# Mutating a minibinder against a DUF4911 domain-containing protein

The target is a DUF4911 domain-containing protein from Chrysiogenaceae.

Target sequence: MKELVYVCKVHSPQIMYVNSLLDSYEGIGIIRTVNEKTGDVVFYTTSDTAEALEHFLLSLDQECGIEIREIRQQEGLELIP

Starting binder sequence: SAREEVQDEIAERASAIRRAARGMSRDELRRALRDYADFVRRRAREHRLNPGEIARHADRFERELEALARGGASSKEFLRLQLRFQRDVLLSL

The two are predicted to dock like this:
């Protein structure tokens, strides 16, 4: 199991809606806002839950205009140089 | 950088297809997704961003897309497959 970081852009007025909705789906991931004005957000998930996160993002895409710009794979803190 | 440029183009094109999907027939969406895979292959090759691995991801995506189409899969299933393809590509660039 690896940690995955989805670097995304969403329609900024809807960030709080996306936050609230994701919270109701415990266990698929965590959202963090990078820049509220531009809609830059990050989703943290795992290799086991990434598909569930993607289904969530797809279900909202028609209303929220979600772009997935980058996906980073992180191992664990003990691997950080 | 070239990697960031290709990442942005991949993200923008994928999102545009998903937004437009509401107005597409299944056949139109399938063609758009094949064109997307070709676009990804070309950009990876042009910028020498792991083009062999990217081509393997695109080939797998196209085979799976055709299998879904033959099985009568919905447009939503096509879009789920696009997201899986995008993940594989973004992890390989």
């Amino acid at each position: 199991m690896k940690e995955l970081v989805y670097v995304c852009k969403v329609h900024s007025p809807q960030i709080m809606y996306v936050n609230s909705l994701l919270d109701s789906y415990e266990g698929i991931g965590i959202i963090r806002t990078v820049n509220e004005k531009t809609g830059d957000v990050v989703f943290y998930t795992t290799s086991d839950t990434a598909e569930a996160l993607e289904h969530f993002l797809l279900s909202l895409d028609q209303e929220c205009g979600i772009e997935i710009r980058e996906i980073r794979q992180q191992e664990g803190l003990e691997l950080i140089p | 950088s070239a990697r960031e440029e290709v990442q942005d183009e991949i993200a923008e094109r994928a999102s545009a297809i998903r937004r437009a999907a509401r107005g597409m027939s299944r056949d139109e969406l399938r063609r758009a997704l094949r064109d997307y895979a070709d676009f990804v292959r070309r950009r990876a090759r042009e910028h020498r961003l792991n083009p062999g691995e990217i081509a393997r991801h695109a080939d797998r995506f196209e085979r799976e897309l055709e299998a879904l189409a033959r099985g009568g899969a919905s447009s939503k299933e096509f879009l789920r497959l696009q997201l899986r393809f995008q993940r594989d590509v973004l992890l390989s660039l």

All structures and binding changes here are computed predictions, with no measurement to confirm them.

## R22W

Binder Arg22, in helix 1, rests against target Gln62. Consider tryptophan in its place: relative to the starting sequence, predicted affinity is raised.

Trp22 keeps the Gln62 contact, and binder Arg87 gains a hydrogen bond to target Tyr6. The broad, rigid indole may make a better packing surface than the flexible arginine. This variant becomes the parent sequence.

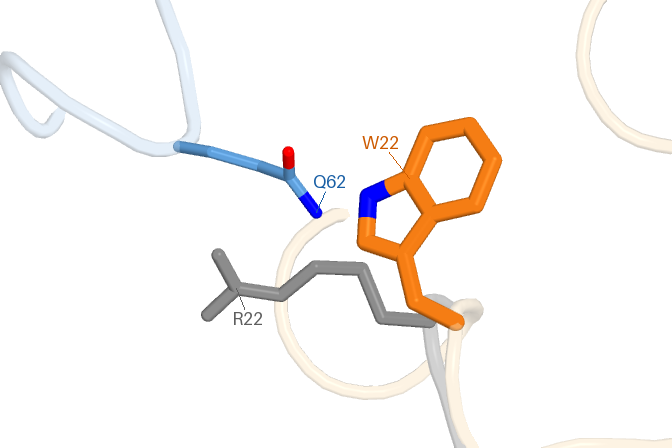
R22W beside target Gln62, with the old side chain in gray, the new one in orange and the target in blue. Each close-up shows one of several predicted models, with close polar atoms joined by dashes; the text goes by what most predictions agree on, which may be fewer bonds.

## R80K+R84I

In binder helix 4, Arg80 lies against target His55 and Arg84 forms a salt bridge with target Glu51. The predicted call on R80K+R84I: far worse than the parent sequence.

Lys80 contacts target His55 and Leu58, but Ile84 only grazes Glu54, and binder Arg87 loses its bond to Tyr6. The missing salt bridge is a plausible cause, though the two mutations are not separated here. Neither is kept.

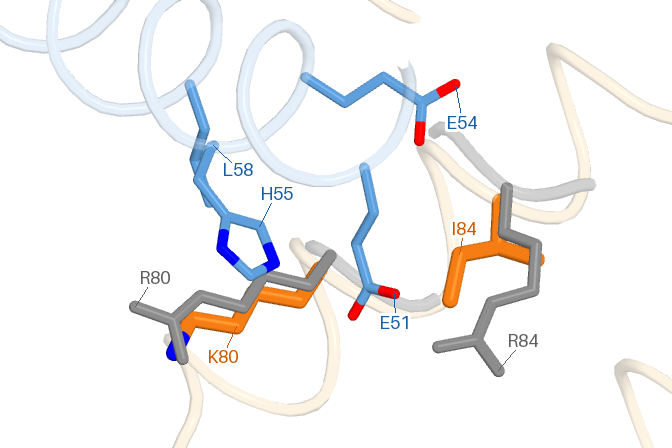
R80K+R84I with target Glu51, Glu54, His55 and Leu58.

## Q7H

Gln7, in binder helix 1, leans on target Glu70. Carrying Q7H, the binder is predicted to bind far worse than the parent sequence.

His7 only brushes target Arg69 and Glu70. Binder Arg18 also loses its hydrogen bond to the target's Ile66 backbone, and binder Arg87 its packing with Glu54. The stiffer ring may be unable to follow glutamine's path, unsettling the wider fit. Gln7 stays.

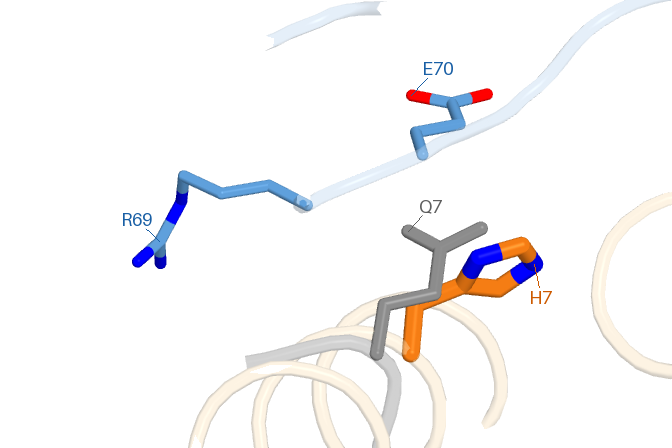
Q7H with target Arg69 and Glu70.

## D8G

Asp8, next along binder helix 1, makes a salt bridge with target Arg69. Seemingly, the D8G variant's computed affinity is about the same as that of the parent sequence.

Gly8 hardly reaches Arg69. Binder Ser15 gains contact with target Glu67, while binder Arg87 loses packing with Glu54. The salt bridge appears dispensable, or its loss is offset. The mutation is not carried forward.

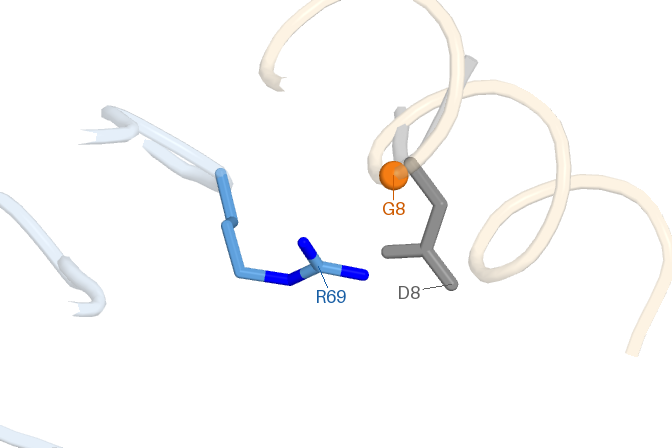
D8G beside target Arg69.

## R84Y

This mutation replaces binder Arg84, the partner of target Glu51, with a neutral aromatic residue. According to the prediction, the R84Y variant binds far worse than the parent sequence.

No reliable pose emerges, so the contacts of Tyr84 are unknown. Both variants that remove Arg84 fare badly, suggesting that the positive charge facing Glu51 matters. Arg84 stays.

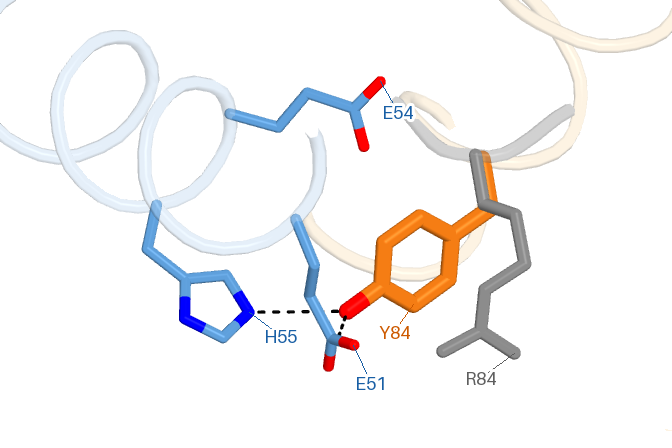
R84Y with target Glu51, Glu54 and His55.

## L91F

Leu91, near the end of binder helix 4, sits against target Ile71. The L91F change is predicted to hurt binding severely.

Phe91 meets target Leu4 and Gln73 instead. In helix 1, binder Ala11 loses target Arg69, and binder Arg18 loses its packing with Asp61 and its bond to the Ile66 backbone. The larger ring may lever the binder out of its seat. Leu91 is retained.

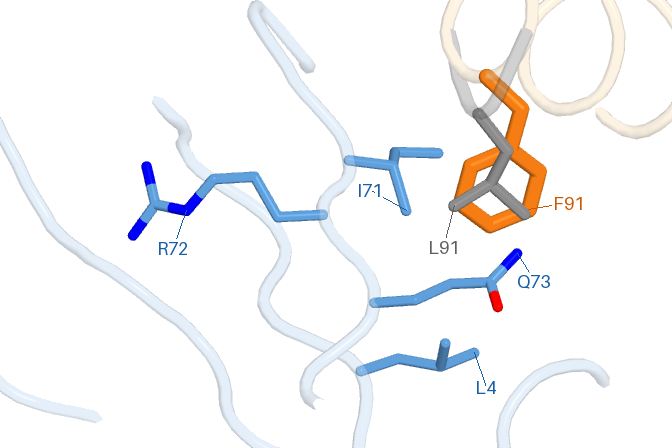
L91F with target Leu4, Ile71, Arg72 and Gln73.

## K76R+R80E

In binder helix 4, Lys76 only skims target Leu58, while Arg80 contacts target His55. Consider K76R+R80E: relative to the parent sequence, modelled affinity is raised.

Arg76 lies along Leu58 and hydrogen-bonds to target Ser59 and the His55 backbone, while Glu80 keeps the His55 contact. Arginine's reach and multiple donors could explain the gain, but this variant cannot assign it to either mutation. Both enter the parent sequence.

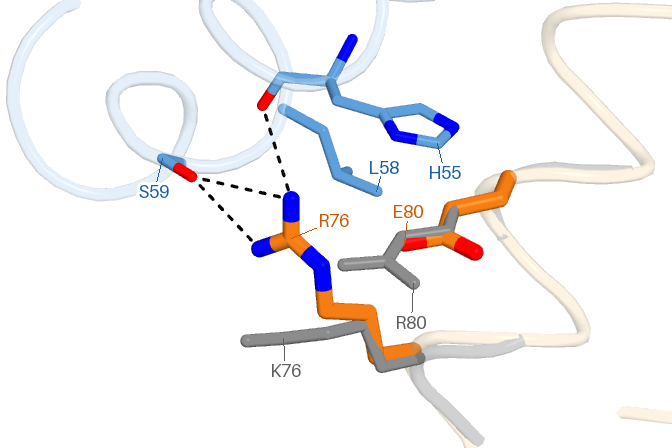
K76R+R80E with target His55, Leu58 and Ser59.

## D8E+R76K

Binder Asp8 pairs with target Arg69, and binder Arg76 engages target His55, Leu58 and Ser59. For D8E+R76K, the computed call is worse than the parent sequence.

Glu8 finds no lasting partner, and Lys76 retains only a glancing contact with Leu58. Since removing the Asp8 side chain is tolerated in D8G, the lost Arg76 hydrogen bonds are the likelier cause. Both mutations are dropped.

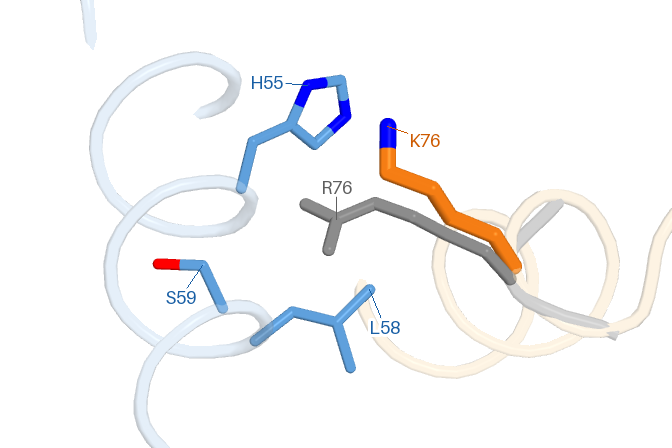
R76K with target His55, Leu58 and Ser59.

## Q86D

Gln86, in binder helix 4, hydrogen-bonds to the backbone of target Ile68. With Q86D, the binder is expected to bind much like the parent sequence.

The shorter Asp86 holds no consistent contact with the target. The original bond probably adds little, perhaps because water can satisfy the same groups. Gln86 remains.

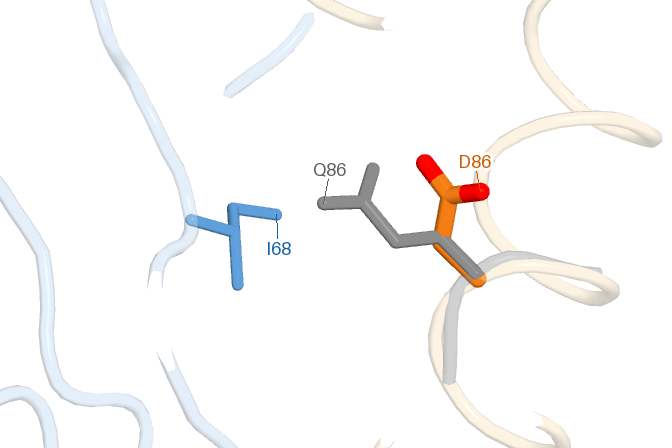
Q86D beside target Ile68.

## R87K

Arg87, in binder helix 4, nestles against target Ala50, Glu54 and Ile71 and forms a salt bridge with Glu54. The R87K variant's predicted affinity appears far lower than that of the parent sequence.

Lys87 preserves the salt bridge and the Ile71 contact but loses the packing with Ala50 and Glu54. Charge alone seems insufficient, and the flat guanidinium may fill this site as an amine cannot. Arg87 stays.

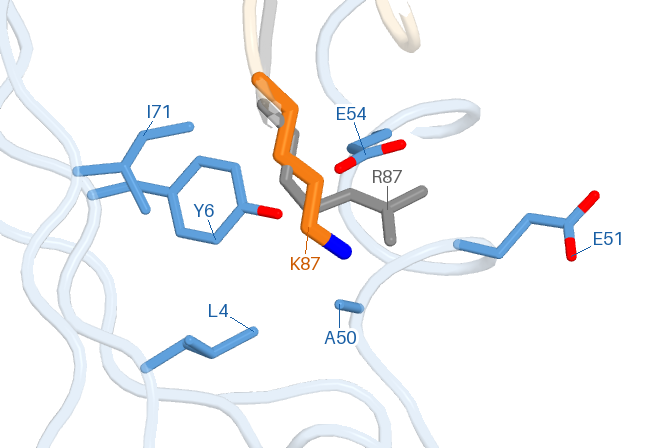
R87K with target Leu4, Tyr6, Ala50, Glu51, Glu54 and Ile71.

## R87S

Here a small polar residue replaces binder Arg87 beside target Ala50, Glu54 and Ile71. The prediction has the R87S variant binding far worse than the parent sequence.

Ser87 hydrogen-bonds to Glu54 but supplies neither the salt bridge nor the packing. Nearby, binder Leu83 trades target Leu58 for Ile68, and binder Glu80 picks up Leu58. Serine is probably too short to fill the site, and it is not kept.

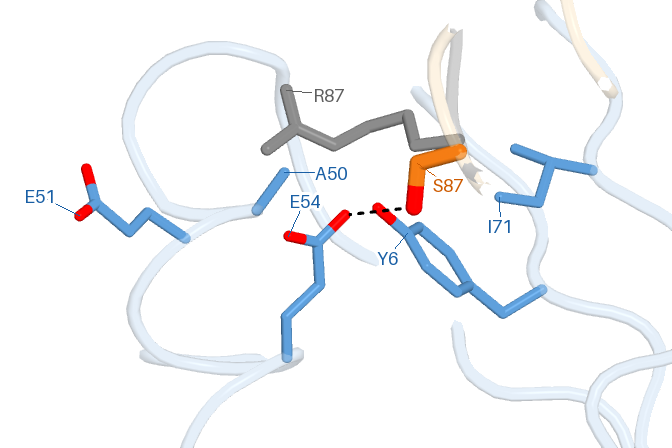
R87S with target Tyr6, Ala50, Glu51, Glu54 and Ile71.

## A11N

Ala11, in binder helix 1, touches Arg69 on a target strand. The A11N change helps predicted binding.

The pose shifts, with Asn11 lying against target Glu70 and hydrogen-bonding to the Ile71 backbone. Binder Ser15 and Arg18 gain bonds to the target's Ile68 backbone, and Arg18 also settles against that residue. In exchange, binder Gln7 leaves Glu70, Asp8 loses its salt bridge with Arg69, and Arg18 loses packing with Asp61. The amide may favor a register that better satisfies the strand's backbone. A11N joins the parent sequence.

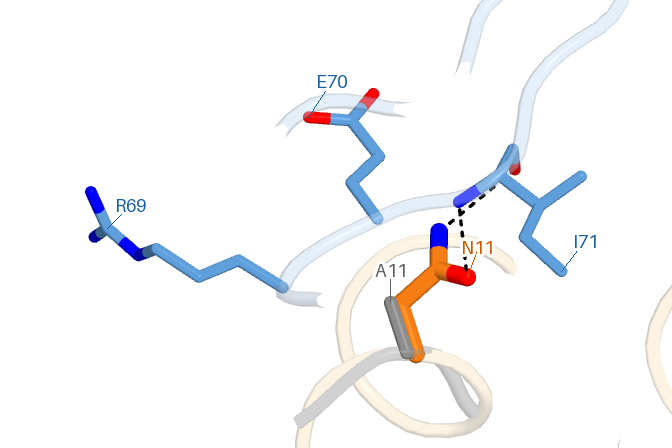
A11N with target Arg69, Glu70 and Ile71, the old binder superimposed on the new pose.

## R76S

Binder Arg76 now contacts target Leu58 and hydrogen-bonds to Ser59, Gln62 and the His55 backbone. Consider R76S: predicted affinity is lowered relative to the parent sequence.

Ser76 scarcely reaches Leu58 and Gln62, and binder Trp22 loses packing with target Asp61. This single mutation supports a contribution from Arg76 itself, probably through hydrogen bonds that neither serine nor lysine reproduces. Arg76 is retained.

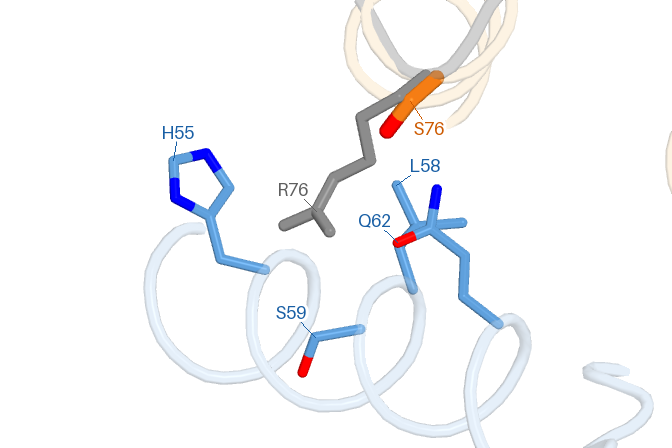
R76S with target His55, Leu58, Ser59 and Gln62.

## R87H

In the shifted pose, binder Arg87 rests against target Leu4 and Ala50 and still pairs with Glu54. The predicted call on R87H: far worse than the parent sequence.

His87 makes only faint contact with target Leu4, Tyr6, Ser47, Ala50 and Glu54. Binder Leu91 loses Leu4, although binder Arg84 gains packing with Glu51. Like lysine and serine, histidine apparently lacks arginine's combination of length, shape and charge. Arg87 stays.

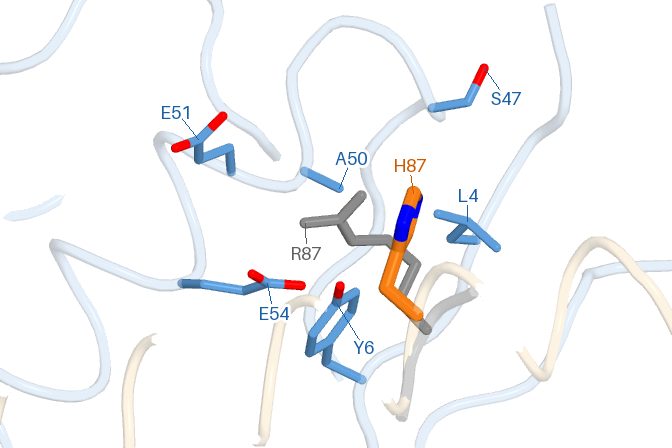
R87H with target Leu4, Tyr6, Ser47, Ala50, Glu51 and Glu54.

## R19M

Arg19, in binder helix 1, lies against target Glu67 and forms a salt bridge with it. Carrying R19M, the binder is modelled to bind about as well as the parent sequence.

Met19 keeps the packing without the charge, which suggests that this salt bridge contributes little. The parent sequence is unchanged.

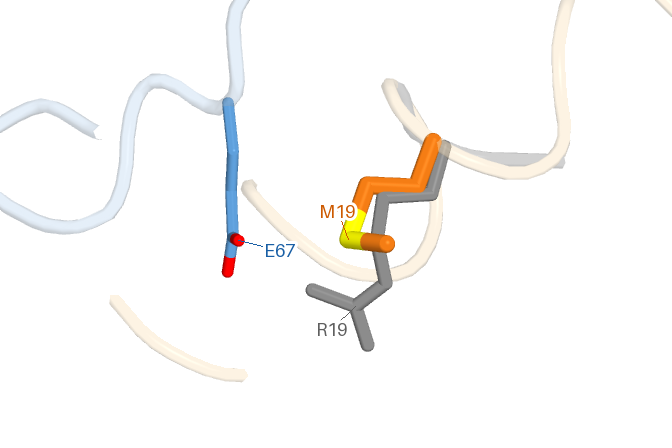
R19M beside target Glu67.

## R19K

Lysine now replaces binder Arg19 opposite target Glu67. The R19K variant's computed affinity seems about equal to that of the parent sequence.

Lys19 keeps both the packing and the salt bridge. As with methionine, a long side chain appears to serve here regardless of charge. Arg19 remains.

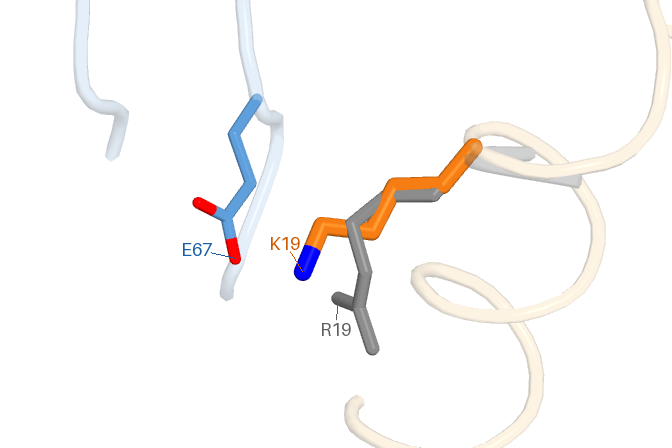
R19K beside target Glu67.

## A11N+R22W+K76R+R80E

The best design overall carries these four mutations. It is predicted to bind far better than the starting sequence, and its interface is modelled with confidence.

Final binder sequence: SAREEVQDEINERASAIRRAAWGMSRDELRRALRDYADFVRRRAREHRLNPGEIARHADRFERELEALARGGASSREFLELQLRFQRDVLLSL

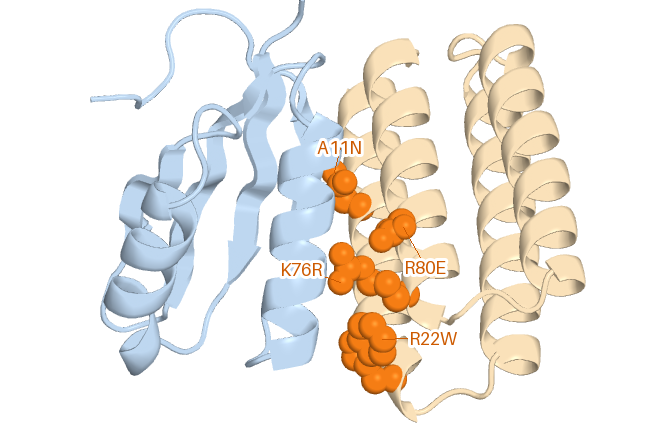
The whole final complex, with the target in pale blue, the binder in pale orange and the mutated side chains as orange spheres.

On binder helix 4, the predictions favor arginines facing the target's helix. Arg87 combines a salt bridge to target Glu54 with close packing, Arg84 pairs with Glu51, and Arg76 hydrogen-bonds to His55, Ser59 and Gln62. Binder leucines supply the nonpolar contact: Leu79 and Leu83 at target Leu58, Leu90 at Ile71, and Leu91 at Leu4. Of these leucines, only Leu91 is tested by mutation.

On binder helix 1, the predictions favor a large aromatic at position 22, against target Asp61 and Gln62. They also favor polar side chains that reach the target strand's backbone, with Asn11 bonding to Ile71, and Ser15 and Arg18 to Ile68.

Binder positions 19 and 86 tolerate the substitutions tried, and position 8 tolerates glycine, so a modelled salt bridge or hydrogen bond is not always an important one. The predictions argue against replacing Arg87, even with lysine, against neutral hydrophobic residues at 84 and against a shorter side chain at 76. They also disfavor histidine at 7 and phenylalanine at 91, though both are tested only before the pose shifts.